The target is a pyridoxamine 5'-phosphate oxidase family protein from an Anaerolineae bacterium.

Target sequence: MTSAPHEPRRTRPDIPKEYGIPDDETDMVERGWVVEQLTSARHYWLITSYPDGRPHTVPSWGSWIDNRLYFSGGDMTRHAKNLLVNPTMIAHLESGDRVVIVYGRAERANDLPPDLLARIEADYAVKYGAGEGAQFALIPEKVLAWTTYPNTPTRFLFD

Starting minibinder: QSPFSSADLASALRSPGTPSEFVEAMAAAVEVLRRARRRGADDDDPDVKQAAAVLDRLQQIFMDMDEDDEDYREVRRQARERLGGDDDFDFLLQ

Predicted starting complex, target first:
Amino acid sequence: MTSAPHEPRRTRPDIPKEYGIPDDETDMVERGWVVEQLTSARHYWLITSYPDGRPHTVPSWGSWIDNRLYFSGGDMTRHAKNLLVNPTMIAHLESGDRVVIVYGRAERANDLPPDLLARIEADYAVKYGAGEGAQFALIPEKVLAWTTYPNTPTRFLFD
Amino acid sequence: QSPFSSADLASALRSPGTPSEFVEAMAAAVEVLRRARRRGADDDDPDVKQAAAVLDRLQQIFMDMDEDDEDYREVRRQARERLGGDDDFDFLLQ
């Protein structure tokens, strides 16, 4: 198990300046706050694409561990079928006022190390009363987050 | 002893991959709830919480199926055969 997570680059989002987002880093959302929101959330709204490009969205169970979202999705679900064709996805939290949006790509969560499986199952047991593991992992590429407009909008890039 | 022991419910918590597995998990959770209610258990009972969590997960899976998928139709068909007329189950399929 790695104890040294990859540090994302923390910047302002790429938004036109006339919308009043500051240039400087003052009041940008802290990485620790984003991690706290992602770990404590009970539901994650998943956005995937049908093979023809139409959007699909559904809430799912999940667990944020070591900069990845492990989430549920059996083979019969539409979001799982979508991800097998196009692994590009978004996951976001419930609030439009305290916002966290994760952009990235999904992989199947096969053959995970036993200690990681145990952590996922423990988190699922706490959140949902069920110690089941997840079927997918979202590997983040970008996170957008904010609380108070216009000063807090922040982008994290996982190069 | 009922075939729906704590071990059976734990097995039912795994994500079902087929319509038959889905309906078996649902039937197990419903039977656990039925037994718990007969003994006067409340919502804080561990078996009640676990069964509710299983049913919540199964509902999420079911709502994430397209109505045109053969799995959706087969889950509905098997559920009616196994659990038809059960109020707890009708909620999940409405």

All structures and binding effects described here were computed and, however plausible, remain unmeasured predictions.

## Trial 1: L13S, R14V and D69E

In the starting design, the first template, binder loop residue L13 lay against target A130, R14 grazed target E132, and D69 formed salt bridges with target R78 and K81. The variant was a poorer predicted binder and was dropped. Its placement on the target was uncertain, and no single edit could be blamed.

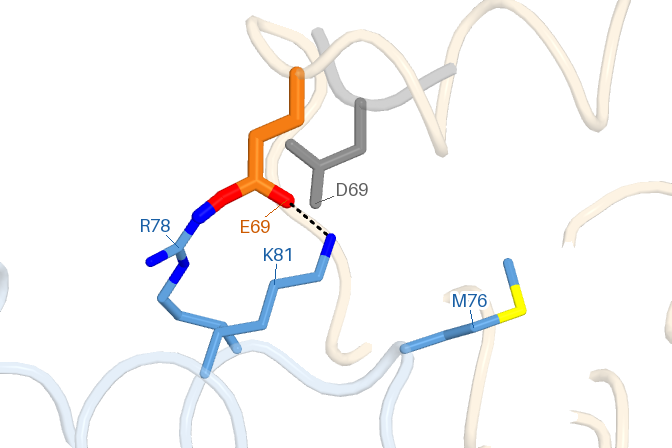
D69E near target M76, R78 and K81, with the old side chain gray, the new one orange and target residues blue. Only one of the repeated predictions is pictured each time, with dashes for its possible hydrogen bonds; the text goes by what most predictions agree on, which may be fewer bonds.

## Trial 2: R57K and D64E

On binder helix 3, R57 touched target W61 and paired with E132, while D64 hydrogen-bonded to target H56, H79 and the R78 backbone. The variant ranked about the same, and the template stayed. K57 kept the salt bridge, as its positive charge would suggest. The longer E64 kept the bond to R78 but traded the histidine bonds for one to target S60, perhaps an even exchange.

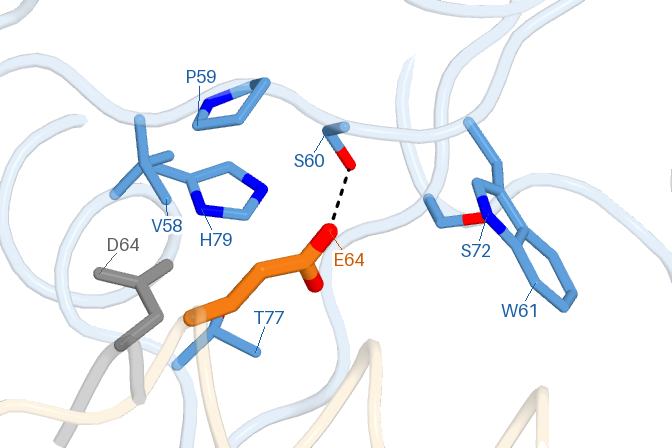
D64E among target V58, S60, T77 and H79.

## Trial 3: S15K, F22W and R57H

Binder S15 brushed target G74, E132 and Q135, F22 on helix 2 rested on target M76, and R57 paired with target E132. The calculation disfavored this combination and gave no reliable complex. Histidine, shorter and mostly uncharged, may have lost the salt bridge, though either other edit could also have hurt.

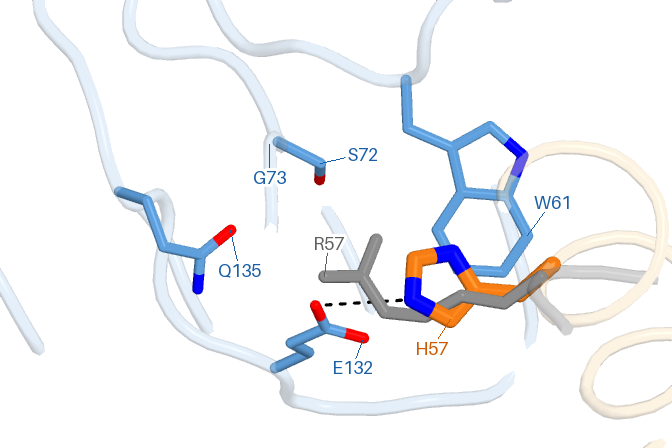
R57H near target W61, S72 and E132.

## Trial 4: D66L

D66, in the binder loop after helix 3, hydrogen-bonded to target Y50 and formed a salt bridge with R78. With leucine there, the design was predicted to bind far more weakly. No dependable pose emerged, but leucine can make neither interaction, so the carboxylate probably mattered.

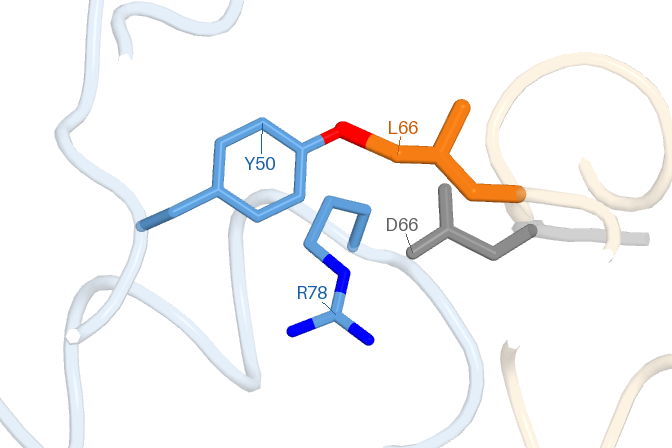
D66L beside target Y50 and R78.

## Trial 5: A53E

A53, on binder helix 3, sat against target G129. This variant ranked worse, and its contacts could not be established. A larger, charged side chain may have fitted poorly so close to the target's loop.

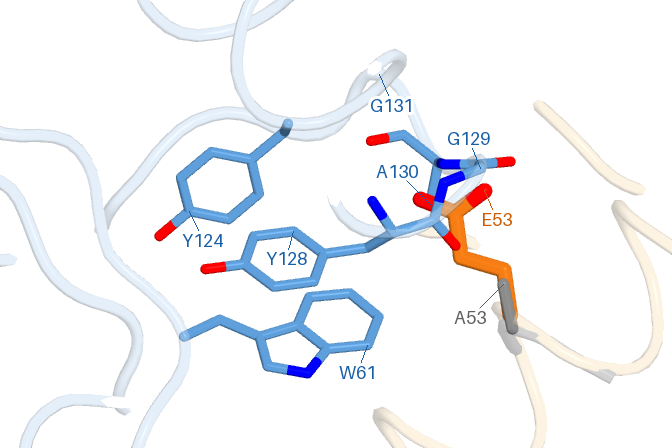
A53E laid onto the template's pose, near target W61, Y128 and G129.

## Trial 6: F22Y and D66N

Binder F22 touched target M76, and D66 engaged target Y50 and R78. The result was a far poorer predicted binder, with no trustworthy pose. Asparagine keeps aspartate's shape without its charge, so the loss agreed with trial 4, although the tyrosine may have contributed.

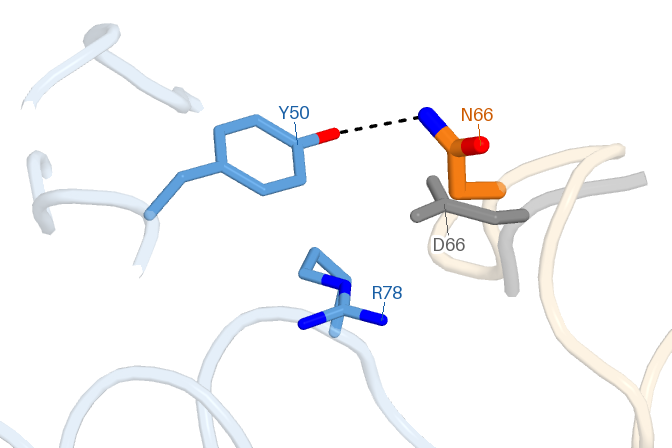
D66N beside target Y50 and R78.

## Trial 7: L13M, R57N and D69N

Binder L13 contacted target A130, while R57 paired with target E132 and D69 with R78 and K81. The calculation strongly disfavored the variant and could not place it reliably. Removing two charges that complemented the target was a plausible cause, but the edits were not separated.

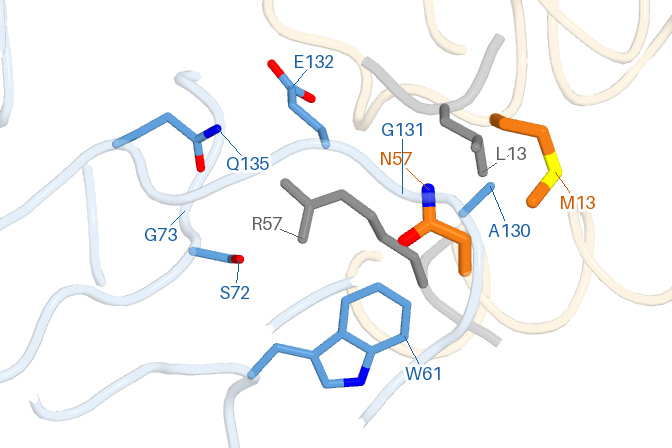
R57N and L13M near target W61, A130 and E132.

## Trial 8: L13V and S15K

Both binder residues faced one target region, L13 meeting A130 and S15 skimming G74, E132 and Q135. The pair ranked far worse, leaving the binding geometry unresolved. Valine may have been too short to reach, or lysine too bulky to fit.

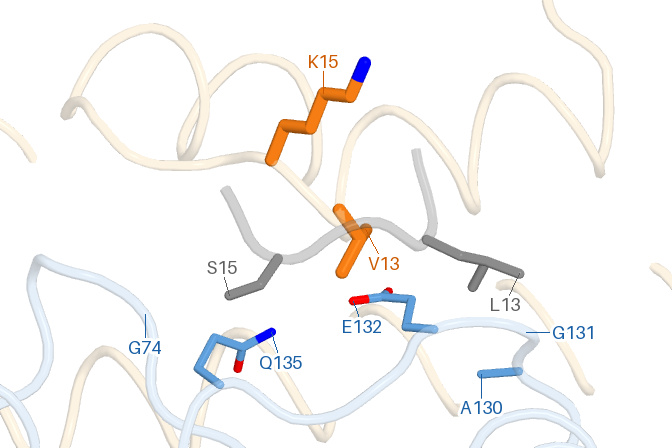
S15K and L13V near target G74, A130 and E132.

## Trial 9: D69E

Binder D69 bridged the positive charges of target R78 and K81. With this edit alone, the design was predicted to bind more weakly, again without a reliable pose. Glutamate keeps the charge, so its extra methylene probably misplaced the carboxylate. This edit could have accounted for the loss in trial 1.

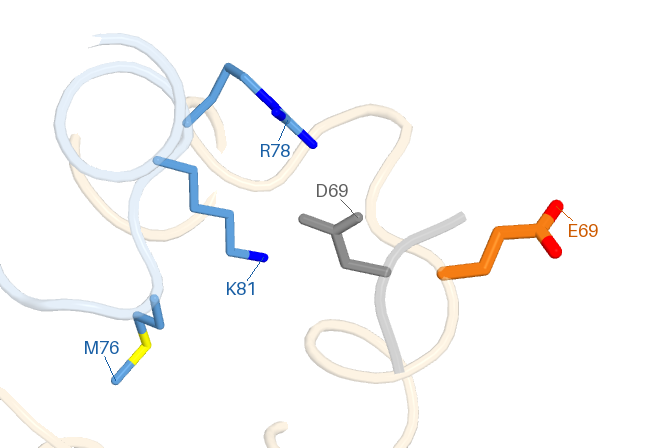
D69E near target M76, R78 and K81.

## Trial 10: S15N, F22L and Q50A

Binder S15 lightly touched target G74, E132 and Q135, F22 lay on target M76, and Q50 on helix 3 grazed target G129. The variant was a poorer predicted binder and was set aside. Its pose was too uncertain to explain why.

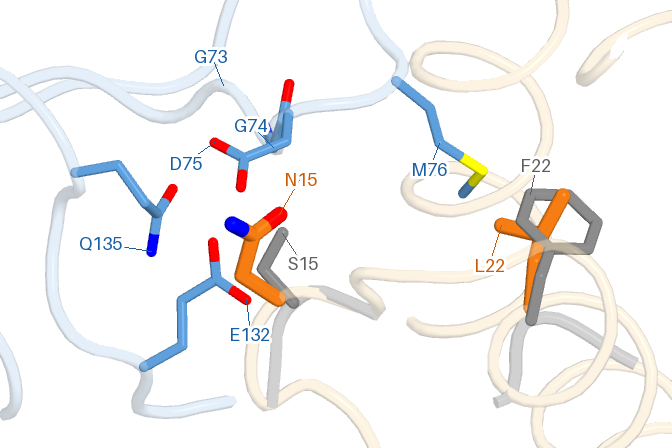
S15N and F22L near target G74, M76 and E132.

## Trial 11: Q60M

Q60, on binder helix 3, leaned on target W61. The variant was predicted to bind far more tightly and became the template. M60 kept that contact and also reached target P59 and S60. A flexible, nonpolar side chain probably suited the tryptophan and proline rings better than a polar amide. The gain came despite binder A53 losing contact with target G129, and D64 losing some packing against target R78 and H79.

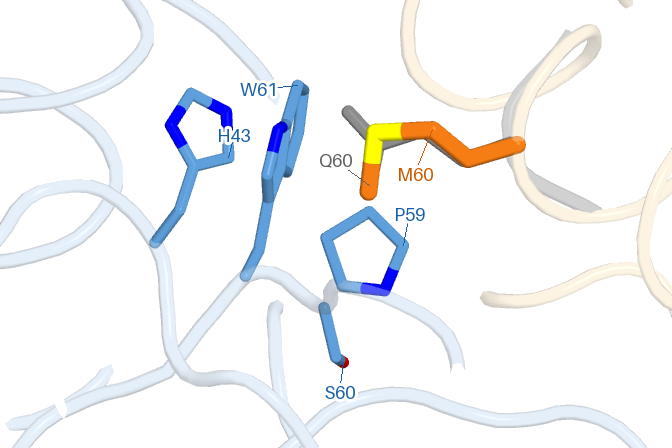
Q60M among target H43, P59, S60 and W61.

## Trial 12: T18S, Q50A and I61M

In the new template, binder T18 brushed target M76, Q50 hydrogen-bonded to the target G129 backbone, and I61 touched target T77. The ranking was essentially unchanged, so the edits were not kept. A50 lost the hydrogen bond, M61 additionally reached target G73, and binder R57 gained a bond to the target S72 backbone. These changes may have cancelled out.

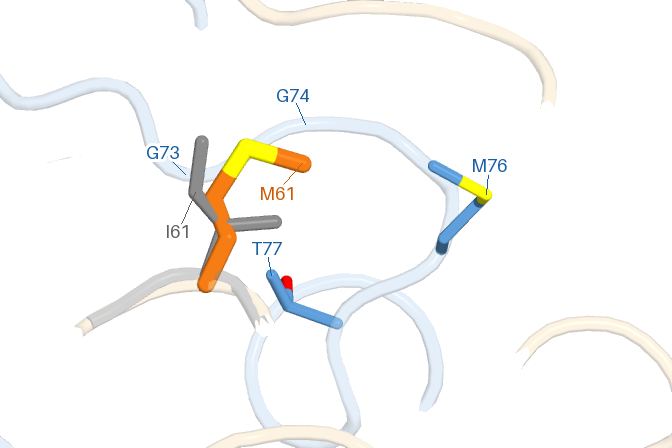
I61M near target G73, M76 and T77.

## Trial 13: F22I and D42S

Binder F22 rested on target M76, whereas loop residue D42 had no lasting target contact. This pair was favored by the calculation and carried forward. I22 still met M76, and S42 made no stable contact. Elsewhere, binder L13 gained contact with target E132, I61 reached target G73, and R57 bonded to the target S72 backbone, while M60 lost contact with target S60. The smaller isoleucine may have let the binder settle differently, but an indirect effect of S42 could not be excluded.

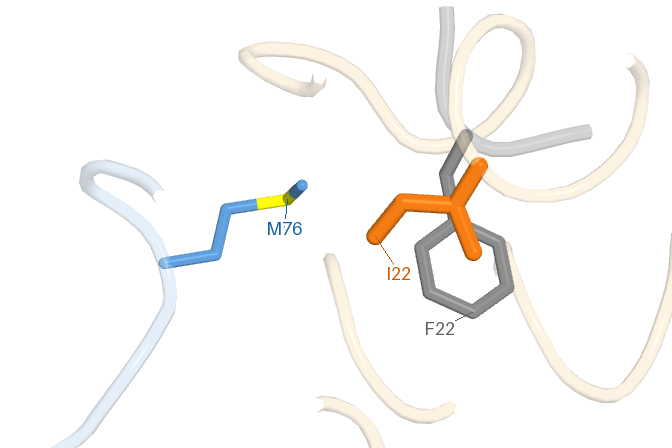
F22I against target M76.

## Trial 14: A10S, P16V and D88V

Binder A10 shared a backbone hydrogen bond with target G131, P16 skimmed the target loop from G73 to M76, and D88 on helix 5 had no lasting target contact. The variant was a better predicted binder and became the template. S10 kept the backbone bond, V16 touched the loop only lightly, and V88 made no stable contact. The contacts did not explain the gain.

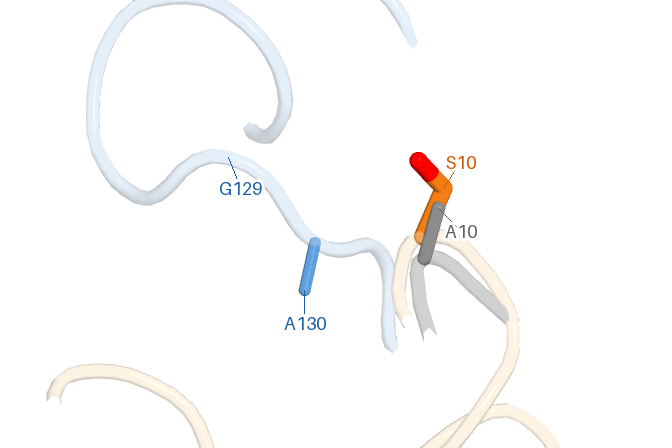
A10S near target G129 and A130.

## Trial 15: S6F, T18N and Q50A

S6, on binder helix 1, had no regular target contact, T18 grazed target M76, and Q50 bonded to the target G129 backbone. The variant ranked worse and was dropped. F6 spread over target E121, A125 and G129 to G131, while N18 still grazed M76. A50 touched G129 without a hydrogen bond, and binder S10 replaced its backbone-to-backbone bond with other contacts to target G131. The bulky ring may have shifted this edge of the interface, though its effect was not isolated.

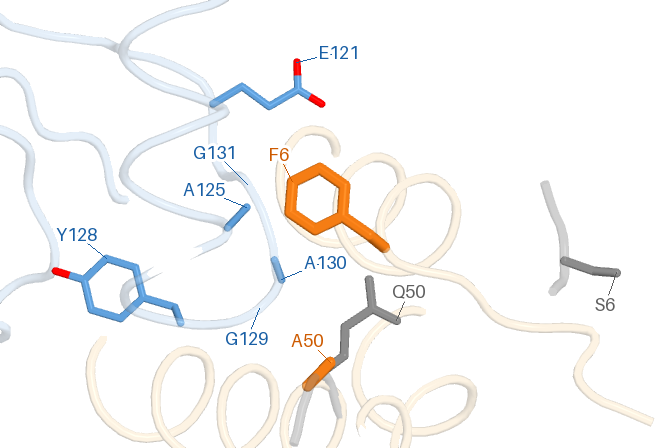
S6F and Q50A near target E121, A125 and G129 to G131, with the template laid onto the new pose.

## The resulting design

The best design came from trial 14 and carried A10S, P16V, F22I, D42S, Q60M and D88V. It ranked far better than the start, and its interface was predicted with confidence.

Final sequence: QSPFSSADLSSALRSVGTPSEIVEAMAAAVEVLRRARRRGASDDDPDVKQAAAVLDRLQMIFMDMDEDDEDYREVRRQARERLGGDDVFDFLLQ

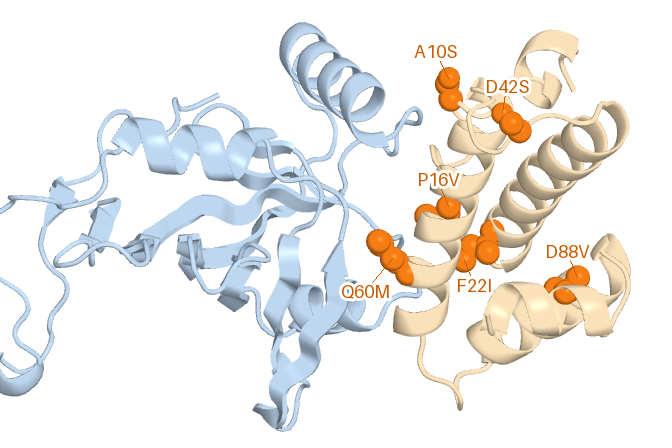
The final complex, with the target pale blue, the binder pale orange and side chains that differ from the start as orange spheres.

## What the target wants

The predictions favored nonpolar side chains at two patches. Methionine at binder position 60, against target W61 and H43 in the final model, was the one gain traced to a single edit. Target M76 was surrounded by binder P19, I22, M65 and D71. Isoleucine at 22 belonged to an improved design and tryptophan, tyrosine and leucine to poorer ones, always alongside other edits.

They also favored complementary charges: aspartates at binder 66 and 69 facing target R78 and K81, and arginine at 57 facing target E132. Binder D64 bonded to target H56, H79 and the R78 backbone, and glutamate there was tolerated together with lysine at 57. Binder S10 and Q50 held the target backbone at G131 and G129.

The calculations argued against removing the charge at binder 66, lengthening the acid at 69 or placing glutamate at 53. Less certainly, they disfavored replacing binder L13 or S15, or neutralizing 57. Added contacts alone did not ensure tighter predicted binding.